Minibinder design against a Microbacterium carboxylesterase family protein

The target is a carboxylesterase family protein from Microbacterium.

Target sequence: MEARRQQAAGSSPLGGAPGFQFAVDAGSLPRSPHEVLAGADVPLLIGSNTDEYRLWFPPAALARISEMKLLLGRLALRIPRRAVAAYRSAFPGATTGEIFGQLATDIMLRGPLTTLARARTAPTYVYEFAWRSPVRDLRAAHALELGFVFDRLGDPEAKRLAGAEAPQGLADEMHSAWVSFIKTGDPGWPVFGAERTTRLFDTDSATVPQRRTDALDLLP

Starting binder: DEDDDFDEFLRRMEELAGEDSDDDSFFFRSLFDSRPFRILLSIVFGPDEGEERLEELLRVFSRAR

Computed backbone of the complex, before any changes:
Amino acid sequence: MEARRQQAAGSSPLGGAPGFQFAVDAGSLPRSPHEVLAGADVPLLIGSNTDEYRLWFPPAALARISEMKLLLGRLALRIPRRAVAAYRSAFPGATTGEIFGQLATDIMLRGPLTTLARARTAPTYVYEFAWRSPVRDLRAAHALELGFVFDRLGDPEAKRLAGAEAPQGLADEMHSAWVSFIKTGDPGWPVFGAERTTRLFDTDSATVPQRRTDALDLLP
Amino acid sequence: DEDDDFDEFLRRMEELAGEDSDDDSFFFRSLFDSRPFRILLSIVFGPDEGEERLEELLRVFSRAR
């Protein structure tokens, strides 16, 4: 009870959970975490990585995703045909497997976090981690941001995902933002709000309207 | 080697599940023990291997770390 309530009191207790950092109210275990967070009266820092799917699905498996498999997945997940077209436009030159992966990323993480952020009235800060790791062509895969957030790029775990050339300047920036959020409830960029303001973390970070919303908003 | 990334995913989930938080385990389990993720795994790996990978992931959370 108390540990859960203390985590819900505005600290960001976990980094790197599928692009997702927040606390869970101890008294609401029968309720879904989404419902708890939607009504919570504390600031929330939440986000996703551009290419979350790349840690879930190996490149060889993605290369085997045929147009037929994409169609079957689309129908099973009730994704309209025009959404697939919007994702192809958003990722020019992407393979069928990469389009499937971007859909998977948004269905599992970026879509739900966006719905949560739009439903909340308490301050909500949204980021997208976009820096692309060259290691095994991981790109901005799931868990990549953790070495940056904790300023631990030198750790073997972080190097296995981010490599030896990960930009320390980005780690300094992200770590400072998380520390500021923990200390003050403000990570240093505007709340998500009606403009869907998002902090885009990359070598050259920027605060921008949420990216690819015309594609994202077509998902069920 | 082809499973290196999925093994890293499992390893990361083990770390995030922690030794002391049933709430974190419940949250992450509910996220991935879901119809959408099961469908995604089935499309990528086929239905049998997809279920096998899902069971492997869910065992991480069930061990209660």
């Amino acid at each position: 009870m108390e540990a859960r309530r203390q985590q819900a009191a505005g600290s960001s207790p976990l980094g790197g959970a599928p692009g997702f950092q927040f606390a869970v109210d101890a008294g609401s275990l029968p309720r879904s975490p989404h419902e708890v967070l939607a009504g919570a009266d504390v600031p929330l820092l939440i986000g996703s990585n551009t290419d979350e799917y790349r840690l879930w699905f190996p490149p060889a498996a993605l290369a085997r995703i045929s147009e037929m498999k994409l169609l079957l997945g689309r129908l099973a997940l009730r994704i309209p045909r025009r959404a697939v077209a919007a994702y192809r436009s958003a990722f020019p030159g992407a393979t069928t497997g990469e389009i499937f992966g971007q859909l998977a990323t948004d269905i599992m993480l970026r879509g739900p976090l966006t719905t949560l952020a739009r439903a909340r009235t308490a301050p909500t800060y949204v980021y997208e981690f976009a820096w692309r790791s060259p290691v095994r062509d991981l790109r901005a895969a799931h868990a990549l941001e953790l070495g940056f957030v904790f300023d631990r790029l030198g750790d073997p775990e972080a190097k296995r995902l981010a490599g030896a050339e990960a930009p320390q300047g980005l780690a300094d920036e992200m770590h400072s933002a998380w520390v500021s959020f923990i200390k003050t409830g403000d990570p240093g960029w505007p709340v998500f709000g009606a403009e869907r303001t998002t902090r885009l973390f990359d070598t050259d970070s920027a605060t921008v309207p949420q990216r690819r919303t015309d594609a994202l908003d077509l998902l069920p | 080697d082809e499973d290196d990334d999925f093994d890293e995913f499992l390893r990361r989930m083990e770390e995030l599940a922690g030794e002391d938080s049933d709430d974190d385990s419940f949250f992450f389990r509910s996220l991935f023990d879901s119809r959408p993720f099961r469908i995604l795994l089935s499309i990528v790996f086929g239905p049998d291997e997809g279920e096998e990978r899902l069971e492997e992931l869910l065992r991480v959370f069930s061990r209660a770390r």

All structures, and all calls on whether a mutation strengthens, weakens or maintains binding, are computed rather than measured.

Step 1 mutates the binder from R to Y at position 11, L to I at position 16 and F to W at position 28. The variant greatly underperforms in silico, so the start remains the running best. Binder W28 reaches target H142, but the binder shifts and its F9 loses target W56 and H142. The larger ring may displace F9, outweighing any relief from removing R11's positive charge near target R160.

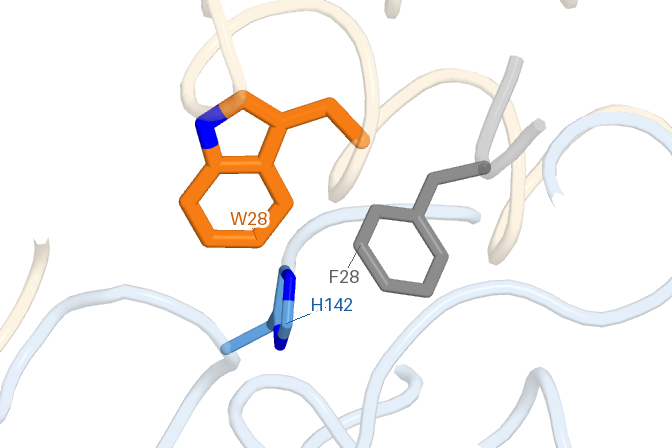
F to W at position 28 near target H142, with the old binder overlaid on the new pose (old side chain gray, new orange, target blue). Only one of the repeated predictions is pictured each time, with dashes for its possible hydrogen bonds; a bond that most other predictions lack is treated as absent in the text.

Step 2 tries F to K at position 6, F to I at position 26 and R to W at position 35. The set is predicted to impair binding severely and is dropped. The binder can no longer be placed reliably. Its F6 lay against target W56 and its R35 hydrogen-bonded to the target A76 backbone, so either loss could matter.

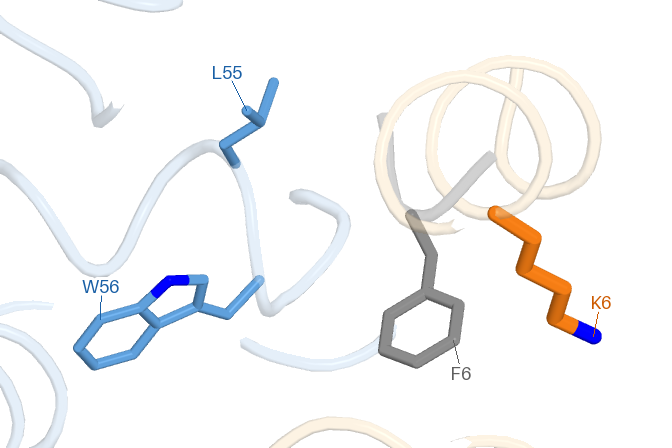
F to K at position 6, overlaid on the earlier pose, with target L55 and W56.

Step 3 combines L to I at position 16, D to A at position 24 and P to I at position 36. It outperforms the start in silico and becomes the running best. Binder P36 only grazed target L77, I107 and M108, whereas I36 settles against them. Filling this hydrophobic patch is a plausible cause, since binder I16 and A24 make no steady contact, but the mutations are not tested separately.

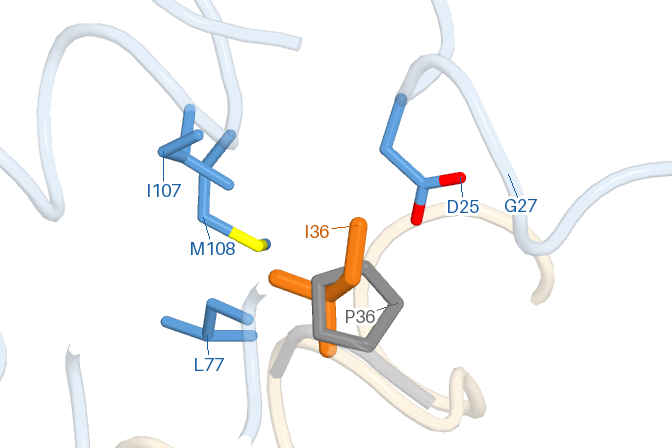
P to I at position 36, with target L77, I107 and M108.

Step 4, F to M at position 37, is expected to reduce affinity sharply and is discarded. Binder F37 rested on target W56 and M108, and with methionine no dependable pose emerges. Hydrophobicity alone seems insufficient here, as a flexible chain lacks the ring's broad, rigid face.

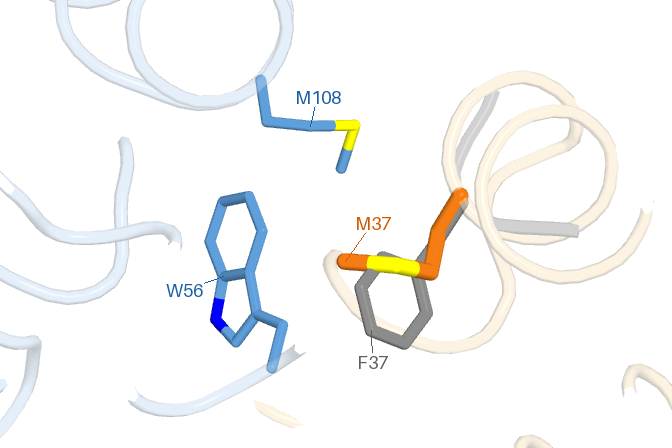
F to M at position 37, with target W56 and M108.

Step 5, S to K at position 34, is predicted to be very harmful and is not kept. Neither residue in this binder loop touches the target steadily, so direct contacts do not explain the result. The pose moves, and binder D4, D5 and E8 lose packing around target R136 and L55.

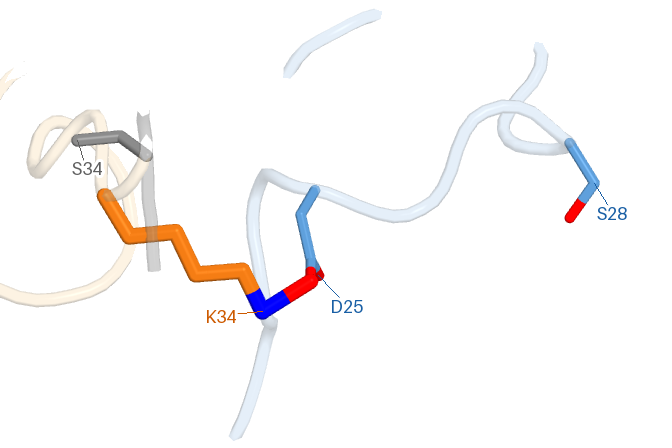
S to K at position 34, with target D25 and S28.

Step 6 makes E to H at position 2, S to A at position 30 and I to A at position 43. It underperforms heavily in silico and is dropped. Binder I43 nestled among target K69, L72, G73 and F100, with a backbone hydrogen bond to K69. Alanine retains only F100, suggesting it is too small for this pocket.

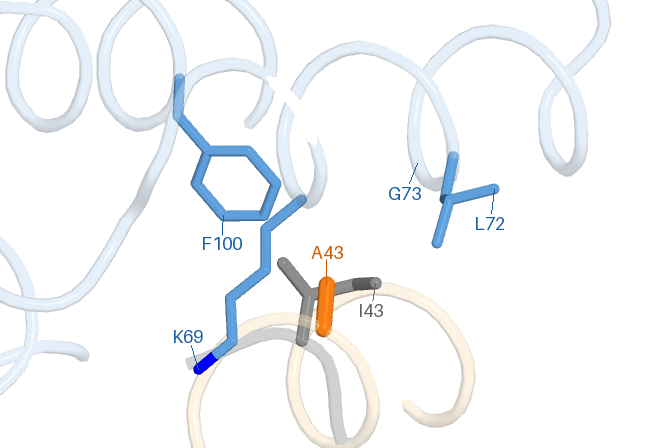
I to A at position 43, with target K69, L72, G73 and F100.

Step 7, R to E at position 12, is predicted to be harmless but no gain, and is not adopted. Glutamate keeps target A143 while giving up L146 and E157. Tolerance of a charge reversal suggests that arginine's charge matters little here.

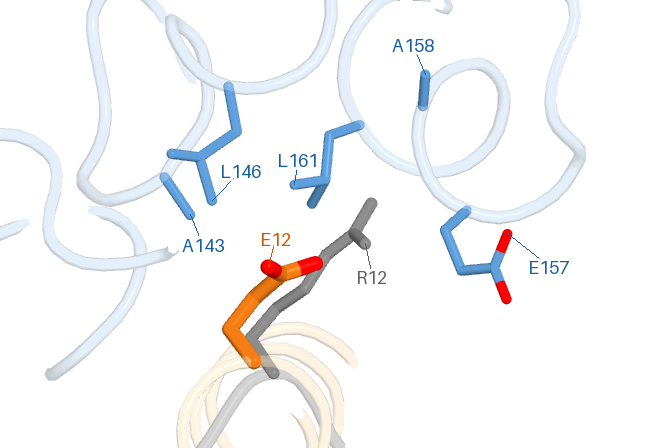
R to E at position 12, with target A143, L146 and E157.

Step 8, E to D at position 2, leaves predicted binding about the same, and the running best stands. The shorter acid leaves target A60 and just brushes P58, so the A60 contact appears dispensable.

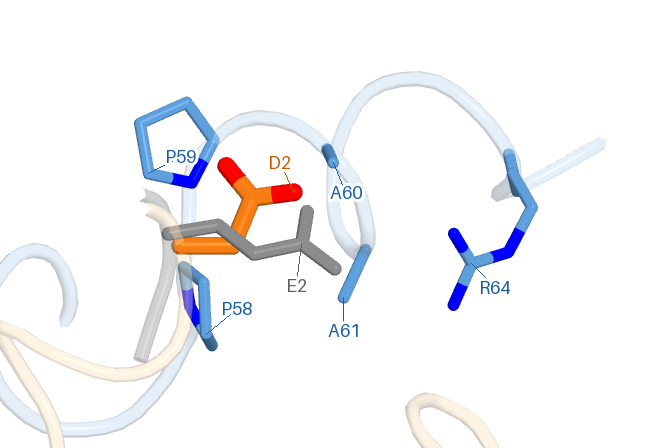
E to D at position 2, with target P58 and A60.

Step 9 introduces R to H at position 12, S to T at position 30 and V to P at position 44. Predicted to impair binding greatly, it is set aside. Binder P44 keeps valine's partners and adds target I65 and a backbone hydrogen bond to R64, but binder F32 loses target W56. Proline may distort the helix and move the interface.

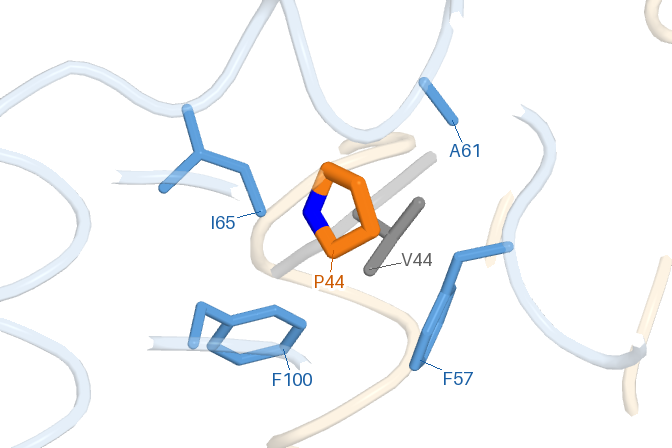
V to P at position 44, with target F57, A61, I65 and F100.

Step 10 tests F to L at position 9, L to E at position 31 and V to R at position 44. These are expected to reduce affinity drastically and are discarded. No reliable complex is predicted. Binder V44 sat among target F57, A61 and F100, probably a poor home for a charge, though losing the F9 ring beside target W56 could also contribute.

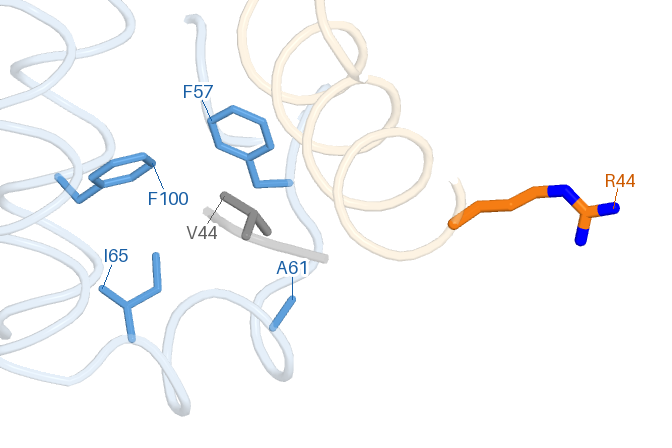
V to R at position 44, overlaid on the earlier pose, with target F57, A61 and F100.

Step 11 makes E to D at position 2, E to G at position 19 and L to K at position 31. Together they are predicted to improve binding, and all carry forward. Binder D2 now meets target P58, G19 skims target Q7 and G15, and K31 keeps target M108 but loses L109. The shifted pose also brings binder D23 against target F22. These contacts single out no cause.

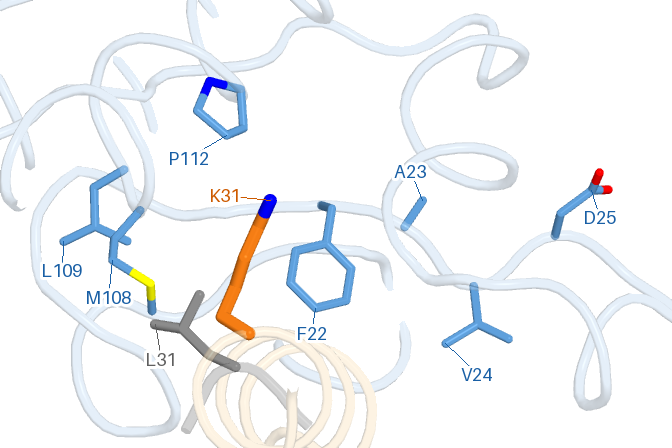
L to K at position 31, with target F22, M108 and L109.

Step 12, F to Y at position 32, is expected to enhance affinity and joins the running best. Tyrosine preserves the ring's contact with target W56 and M108 and adds a hydrogen bond to W56. The gain belongs to this mutation, probably because its hydroxyl finds a partner without sacrificing packing.

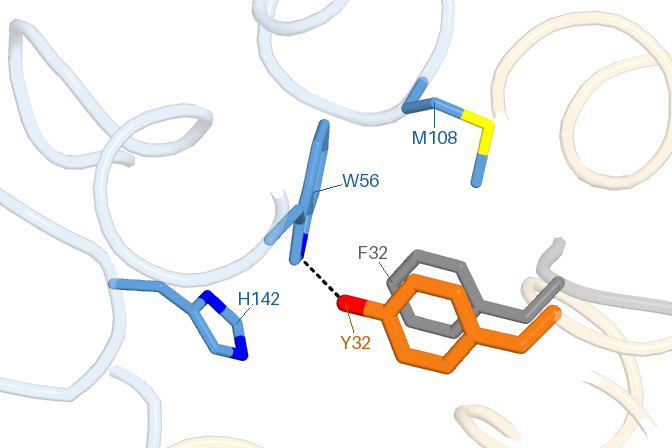
F to Y at position 32, with target W56, M108 and H142.

Step 13 combines E to L at position 8, R to Q at position 35 and L to M at position 40. It underperforms in silico and is not kept. Binder M40 additionally reaches target L77 and I107, but E8's salt bridge to target R160 and R35's hydrogen bond to target A76 disappear. The extra packing apparently cannot repay those polar losses.

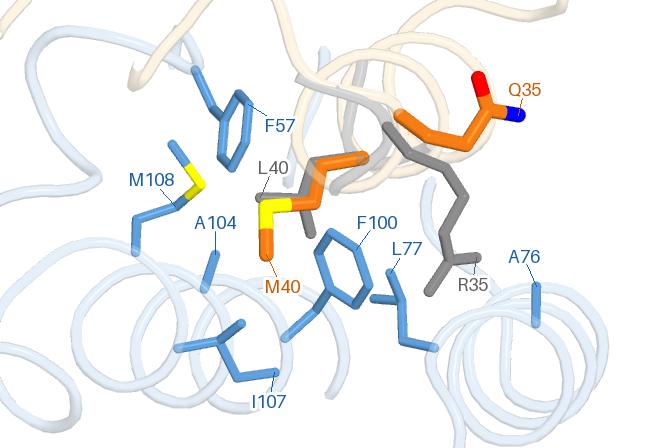
L to M at position 40 and R to Q at position 35, with target A76, L77, F100 and I107.

Step 14 tries F to Y at position 9, D to P at position 20 and D to N at position 23. The combination is predicted to be very harmful and is dropped. Binder Y9 abandons target W56 and H142 for P58 and L138, and the salt bridges to target R136 and R160 break. A hydroxyl may not fit where F9 sat.

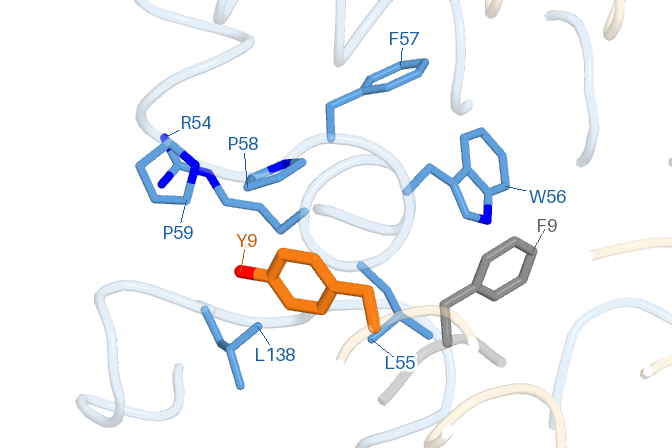
F to Y at position 9, with target L55, W56, P58 and L138.

Step 15 introduces F to L at position 27, I to L at position 39 and L to I at position 40. Expected affinity falls steeply, and none is retained. The binder's placement becomes uncertain. Its F27 touched target P18, while its I39 and L40 covered target A76, L77, F100, A104 and M108. All replacements are hydrophobic, so shape likely matters.

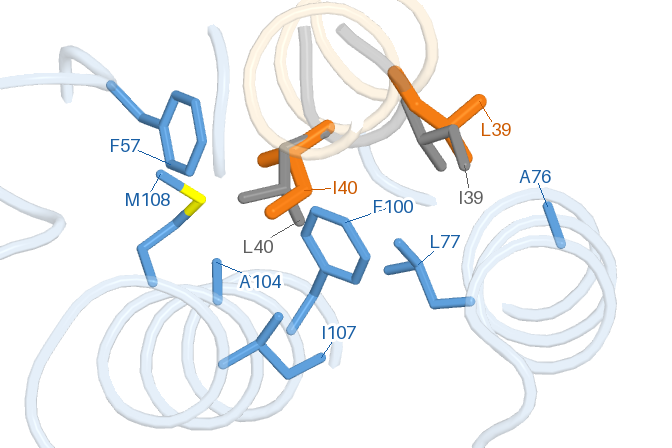
L to I at position 40 and I to L at position 39, with target A76, L77, F100 and M108.

Step 16 makes E to Q at position 8, Y to Q at position 32 and V to T at position 44. It underperforms by a wide margin in silico and is discarded. No trustworthy pose results. Plausible costs are the lost charge facing target R160, the missing ring at target W56 and a hydroxyl beside target F57 and F100.

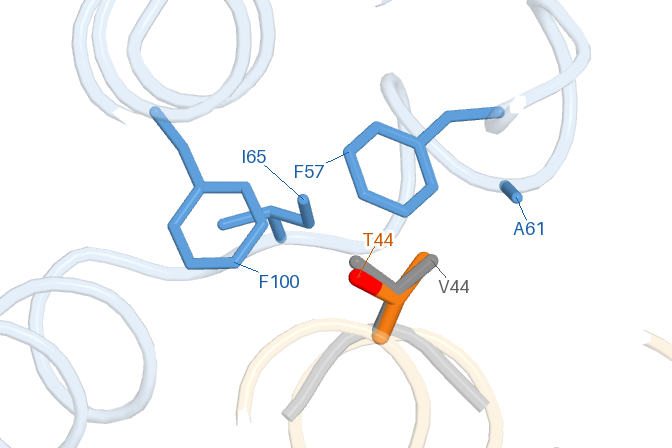
V to T at position 44, with target F57, A61 and F100.

Step 17 tests D to Y at position 23, F to L at position 27 and F to V at position 45. These are predicted to impair binding severely and are rejected. The complex cannot be modelled with confidence. Binder F27 lay on target P18, and F45 on target F57, P58 and A61, surfaces that smaller side chains may fail to cover.

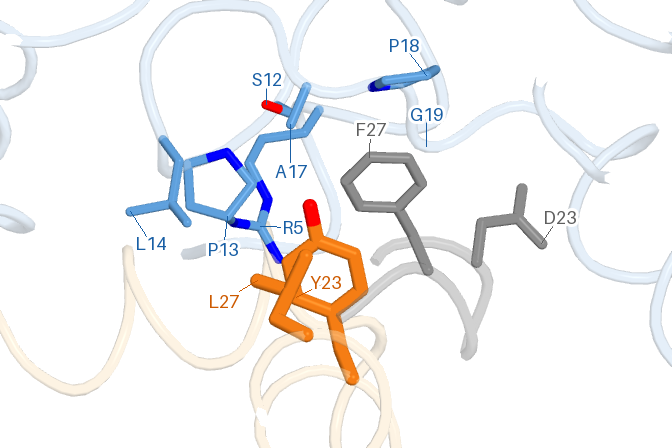
D to Y at position 23 and F to L at position 27, overlaid on the earlier pose, with target P13, L14, A17 and P18.

Step 18, M to E at position 13, is expected to reduce affinity greatly and is not kept. Glutamate hydrogen-bonds to target H142, which methionine only grazed, but the pose shifts and binder Y32 loses its hydrogen bond to target W56. A charge here may cost more than its new bond returns.

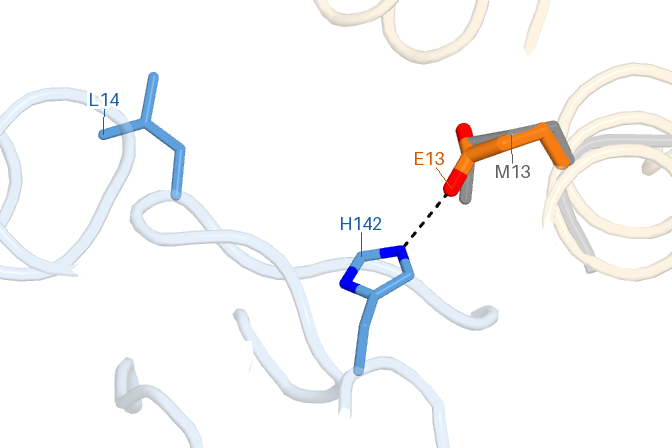
M to E at position 13, with target L14 and H142.

The overall best design carries the mutations of steps 3, 11 and 12. It far outperforms the start in silico, with a confidently predicted interface.

Final binder: DDDDDFDEFLRRMEEIAGGDSDDASFFFRSKYDSRIFRILLSIVFGPDEGEERLEELLRVFSRAR

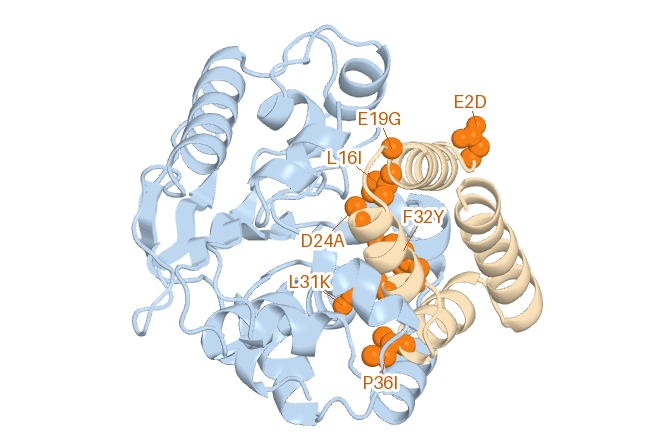
The final complex, with the target pale blue, the binder pale orange and side chains that differ from the start as orange spheres.

The predictions favor aromatic binder residues around target W56: phenylalanine at 9 and 37, and a hydrogen-bonding tyrosine at 32. Positions 32 and 37 have the clearest evidence, from single mutations. Combined mutations suggest that binder I36, I39, L40 and I43 suit the hydrophobic surface around target L77, F100 and M108, while nonpolar V44 and F45 suit target F57, and F27 suits target P18. The favored polar links join binder D5 and E8 to target R136 and R160, and binder R35 and K31 to the backbones of target A76 and M108.

Binder positions 2 and 12 appear tolerant. The predictions disfavor glutamate at 13, lysine at 34 and, less certainly, smaller side chains at 27, 43 and 45 or proline and polar residues at 44. They also caution against gaining a new contact at the expense of those around target W56.